Biochemist: The target is a bacterial DUF2693 domain-containing protein: MKQKKRPASQTEAMKLRWKKRIVFEKGYTEMCAEWMAERLEALTDHLQYGHAAIAYQKQNGDFKLVKATLIYYEAEFHKKYDPTQIEGAVVYWNVDEQRWTTFQMENFMEWRPIV

The starting nanobody, numbered sequentially like the target, is: EVQLLESGGGEVQPGGSLRLSCAASGFTVGDYFMSWYRQAPGKQREWVSVINTGGITFYAESVKGRFTISRDNAKNTLYLQMSSLRAEDTAVYYCVRHNLGIGVPTNIDKEYWGQGTLVTVKP

Structural biologist: All structures and binding changes here are computed predictions, not laboratory measurements.

Biochemist: How does I56->G in the binder's CDR2 change affinity?

Structural biologist: It probably lowers it. I56 rests against target W35, whereas glycine makes no lasting contact. Binder T53 also loses its hydrogen bond to target R112, and binder F58 leaves target Y28.

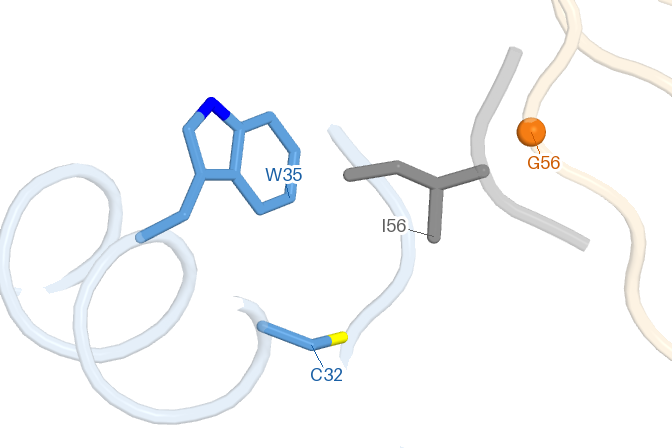
I56->G, with the old side chain gray, the new residue orange, and target C32 and W35 blue. Each close-up shows one of several predicted models, with close polar atoms joined by dashes; some don't hold up in repeat predictions, and the text doesn't count them.

Biochemist: If built, would the CDR1 mutant F33->Y beat the running best?

Structural biologist: Probably not; it would fall far short. Phenylalanine touches target A55 and E110, but tyrosine keeps only E110, and binder W47 and V50 lose target Q57 and M109, respectively. The added hydroxyl may crowd a largely nonpolar site.

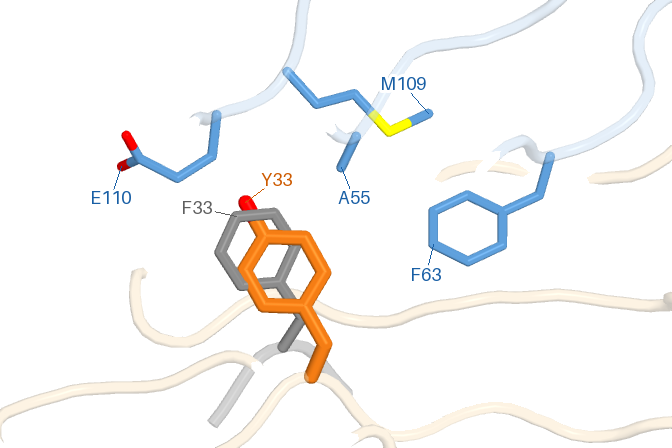
F33->Y beside target A55, F63, M109 and E110.

Biochemist: Is V104->Y in CDR3 predicted to be an improvement?

Structural biologist: No, roughly equal, so valine stays. It grazes target P113 and V115, and tyrosine settles against V115 without apparent benefit.

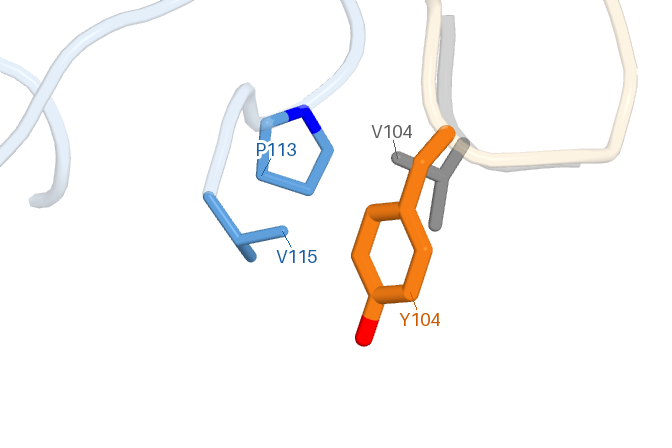
V104->Y beside target P113 and V115.

Biochemist: What impact does G101->E in CDR3 have on binding?

Structural biologist: Strongly negative, most likely. The backbone hydrogen bond to target R112 survives, but other contacts rearrange: binder N52 gains a hydrogen bond to target M109, while binder V50 and F58 lose target F63 and Y28. The loop may need glycine's small size or flexibility.

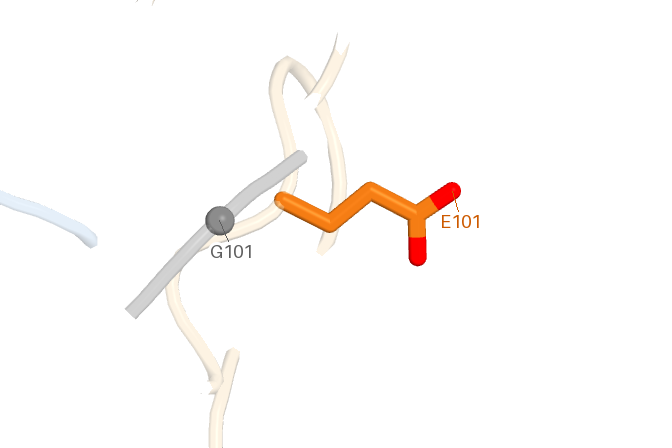
The binder substitution G101->E.

Biochemist: What does L100->T in CDR3 do to affinity?

Structural biologist: It probably lowers it sharply. Leucine lies against target L65 and R112, whereas threonine meets A53 and L65. The binder shifts, and its G101 loses the hydrogen bond to R112. A short, polar side chain seems a poor anchor here.

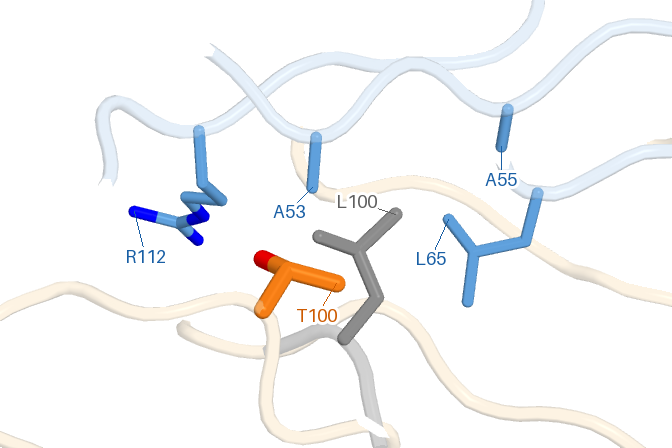
L100->T beside target A53, A55, L65 and R112.

Biochemist: Would a G101->D mutant outbind the running best?

Structural biologist: Probably not; it would fall short. Aspartate keeps the backbone bond to target R112, but binder T53, P105 and I108 lose target R112, A53 and V66, respectively. With only acidic replacements tried, charge and size cannot be separated as causes.

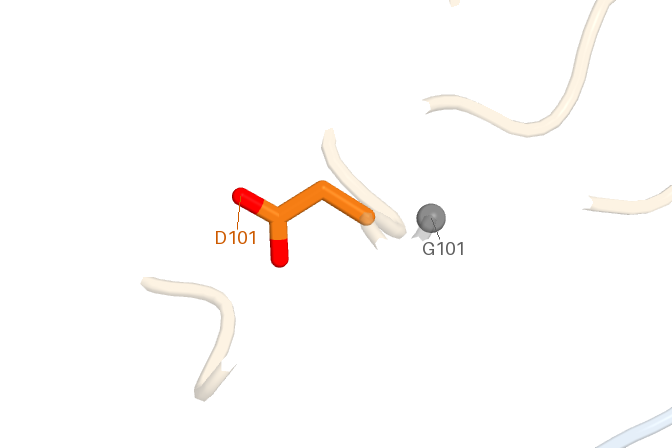
The binder substitution G101->D.

Biochemist: Is G103->E, also in CDR3, a predicted improvement?

Structural biologist: No, a step backward. Glycine brushes target R112, and glutamate finds no stable partner. Binder P105 loses target A53 and R112, and binder I108 loses A53, suggesting a disturbed loop.

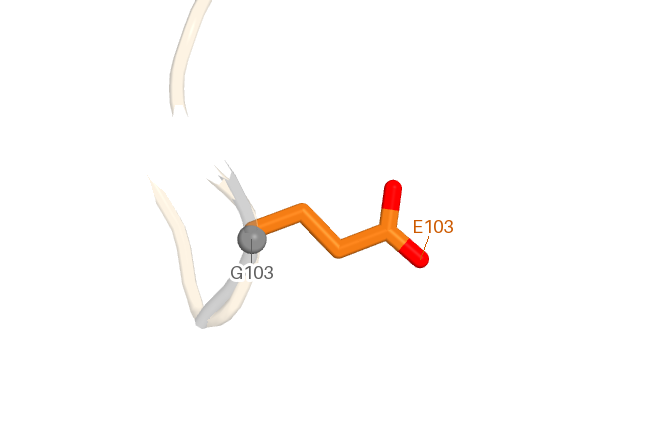
The binder substitution G103->E.

Biochemist: How would you describe the effect of neighbouring I102->V on binding?

Structural biologist: Negligible, most likely, so isoleucine stays. It only skims target R112, so little seems lost when the shorter valine makes no regular contact.

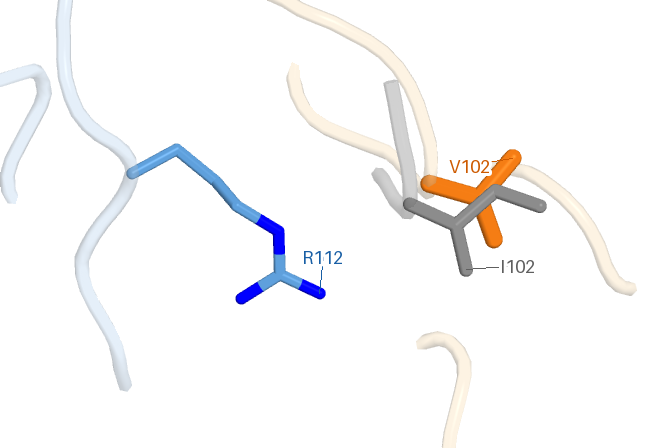
I102->V beside target R112.

Biochemist: How does I56->K change affinity?

Structural biologist: It probably lowers it. Lysine still reaches target W35, but as with glycine, binder T53 and F58 lose target R112 and Y28. Touching W35 is apparently not enough to hold this CDR2 arrangement.

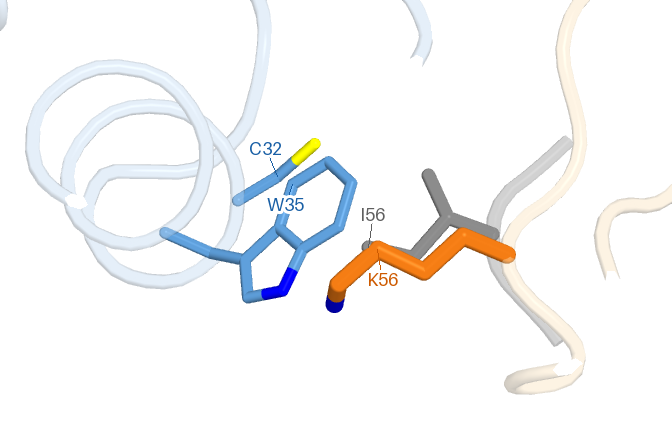
I56->K beside target C32 and W35.

Biochemist: If built, would the CDR2 mutant V50->E beat the running best?

Structural biologist: Probably not; it would fall far behind. Valine sits against target F63 and M109, while the mutant cannot be placed reliably on the target. Burying a charge against those hydrophobic residues is the plausible problem.

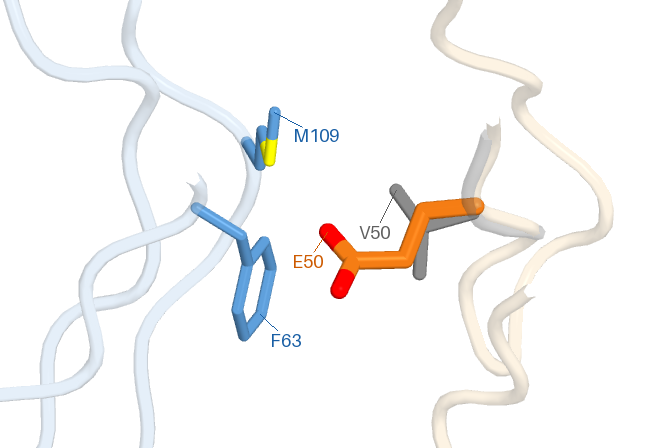
V50->E laid onto the earlier design's pose, with target F63 and M109.

Biochemist: Is L100->V predicted to improve binding?

Structural biologist: No, it is a setback, though milder than threonine. Valine retains target L65 and R112. Binder I102 gains a backbone hydrogen bond to R112, while binder T53 loses its bond there. Both leucine's reach and its nonpolar character seem to matter.

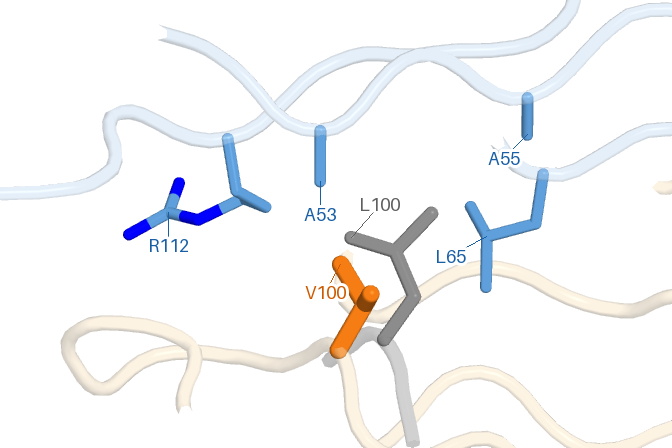
L100->V beside target A53, A55, L65 and R112.

Biochemist: What impact does H98->F in CDR3 have on binding?

Structural biologist: Positive, most likely, and this mutant becomes the running best. Histidine touches target F63, while phenylalanine spans F63 and L65, a hydrophobic patch that presumably prefers a nonpolar ring. Binder F33 gains target M109, and binder N52 meets target W35 and hydrogen-bonds to the M109 backbone. Some contacts go, including binder T53's bond to target R112.

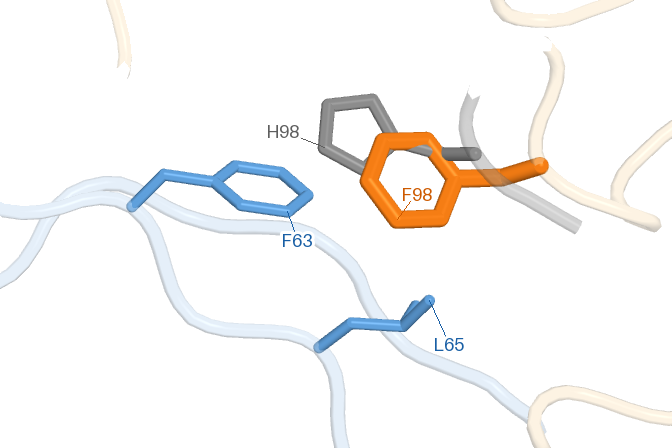
H98->F beside target F63 and L65.

Biochemist: With F98 in place, how does I56->G change affinity?

Structural biologist: It probably raises it, and glycine is carried forward. Here isoleucine contacts target Y28, C32, W35 and M36, while glycine only grazes Y28 and C32. However, binder T53 now meets W35, binder T57's backbone hydrogen-bonds to Y28, and binder F58 reaches target K26. Losses include binder D109's salt bridge to target K67. Removing bulk may let CDR2 settle differently, and since the same substitution hurts the starting design, its value appears to depend on F98.

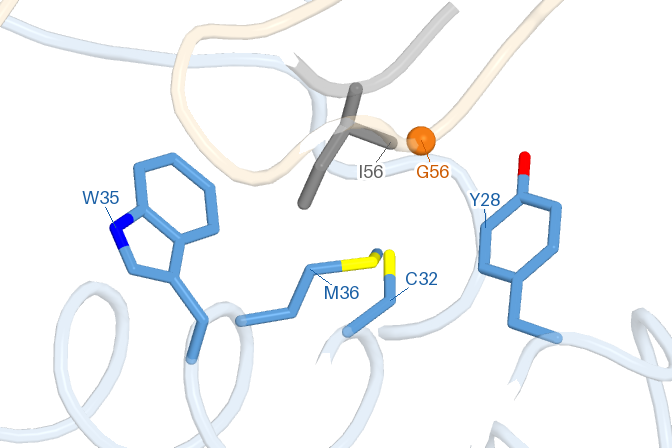
I56->G beside target Y28, C32, W35 and M36.

Biochemist: Would the CDR3 mutant P105->Q outbind the running best?

Structural biologist: Probably not; they would be even, so proline stays. By now it hardly reaches target R112, and glutamine has no steady partner. Binder I108 loses a backbone hydrogen bond to R112 at no evident cost.

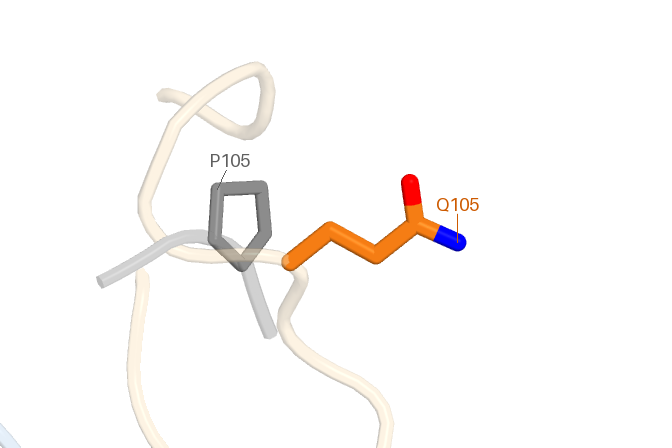
The binder substitution P105->Q.

Biochemist: Is F98->D a predicted improvement?

Structural biologist: No, a large step backward. The ring against target F63 and L65 is gone, and no dependable binding arrangement emerges. As at binder position 50, a carboxylate seems ill suited to this hydrophobic surface.

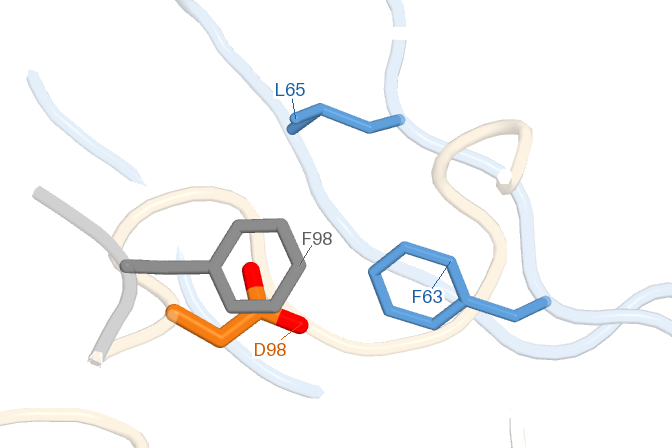
F98->D laid onto the earlier design's pose, with target F63 and L65.

Biochemist: How would you describe the effect of F33->L on binding?

Structural biologist: Positive, most likely, so leucine joins the running best. Phenylalanine here touches target A55, F63, M109 and E110; leucine keeps M109 and E110. Binder L100 takes over A55, binder T53 meets E110, and binder G101's backbone hydrogen-bonds to target R39, although binder N52 leaves target W35. A smaller hydrophobic residue may give its neighbours room to close in.

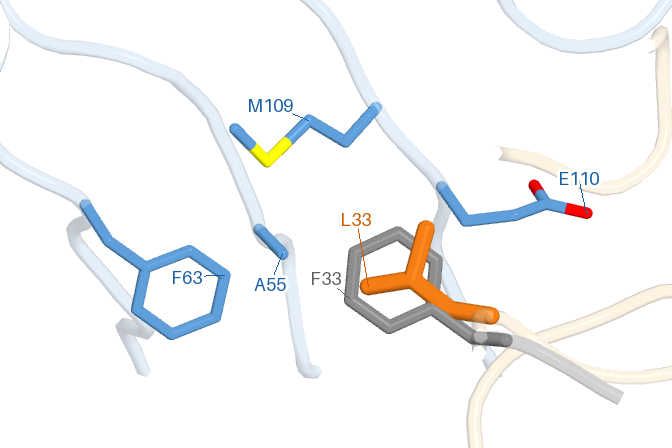
F33->L beside target A55, F63, M109 and E110.

Biochemist: What does T106->V in CDR3 do to affinity?

Structural biologist: It probably leaves it unchanged, and threonine stays. Threonine lies against target P113 and V115, and valine keeps only V115, suggesting that neither the hydroxyl nor the P113 contact is essential.

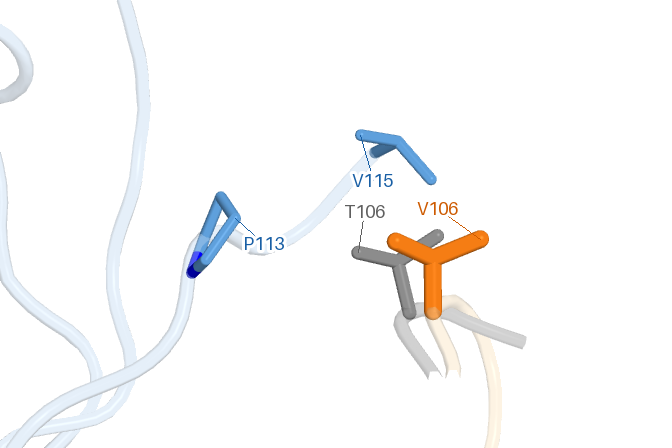
T106->V beside target P113 and V115.

Biochemist: Which design is best overall?

Structural biologist: The one combining F33->L, I56->G and H98->F, predicted to bind far better than the start: EVQLLESGGGEVQPGGSLRLSCAASGFTVGDYLMSWYRQAPGKQREWVSVINTGGGTFYAESVKGRFTISRDNAKNTLYLQMSSLRAEDTAVYYCVRFNLGIGVPTNIDKEYWGQGTLVTVKP

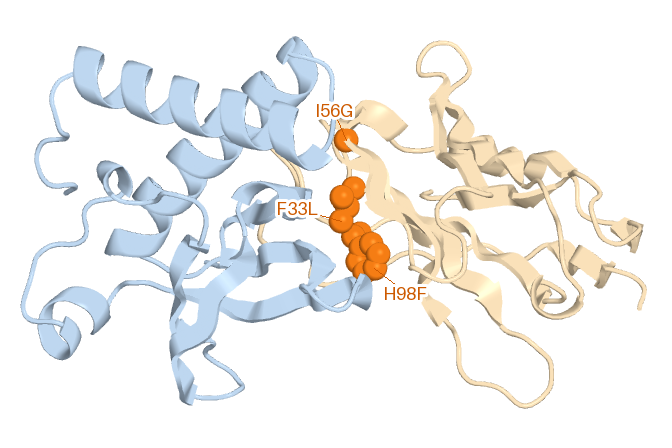
The final complex, with the target pale blue, the binder pale orange and the substituted residues as orange spheres.

Biochemist: What does this target want from a binder?

Structural biologist: The predictions favor nonpolar side chains over target A55, F63, L65 and M109. On the binder, that means phenylalanine at 98, leucine at 33 and 100, and valine at 50, alongside framework W47 and CDR2's F58.

Polar contacts surround that core in the final model. Binder N52 hydrogen-bonds to target M109's backbone, binder T53 to target W35 and E110, and binder G101's backbone to target R39 and W111, while binder D109 forms a salt bridge with target R112. Glycine is favored over acidic residues at binder positions 101 and 103, and over isoleucine at 56 only once F98 is present. The substitutions tried at 102, 104, 105 and 106 make little predicted difference.

The predictions argue against acidic residues at binder positions 50 and 98, shorter side chains at 100, tyrosine at 33 and, in the starting design, lysine at 56.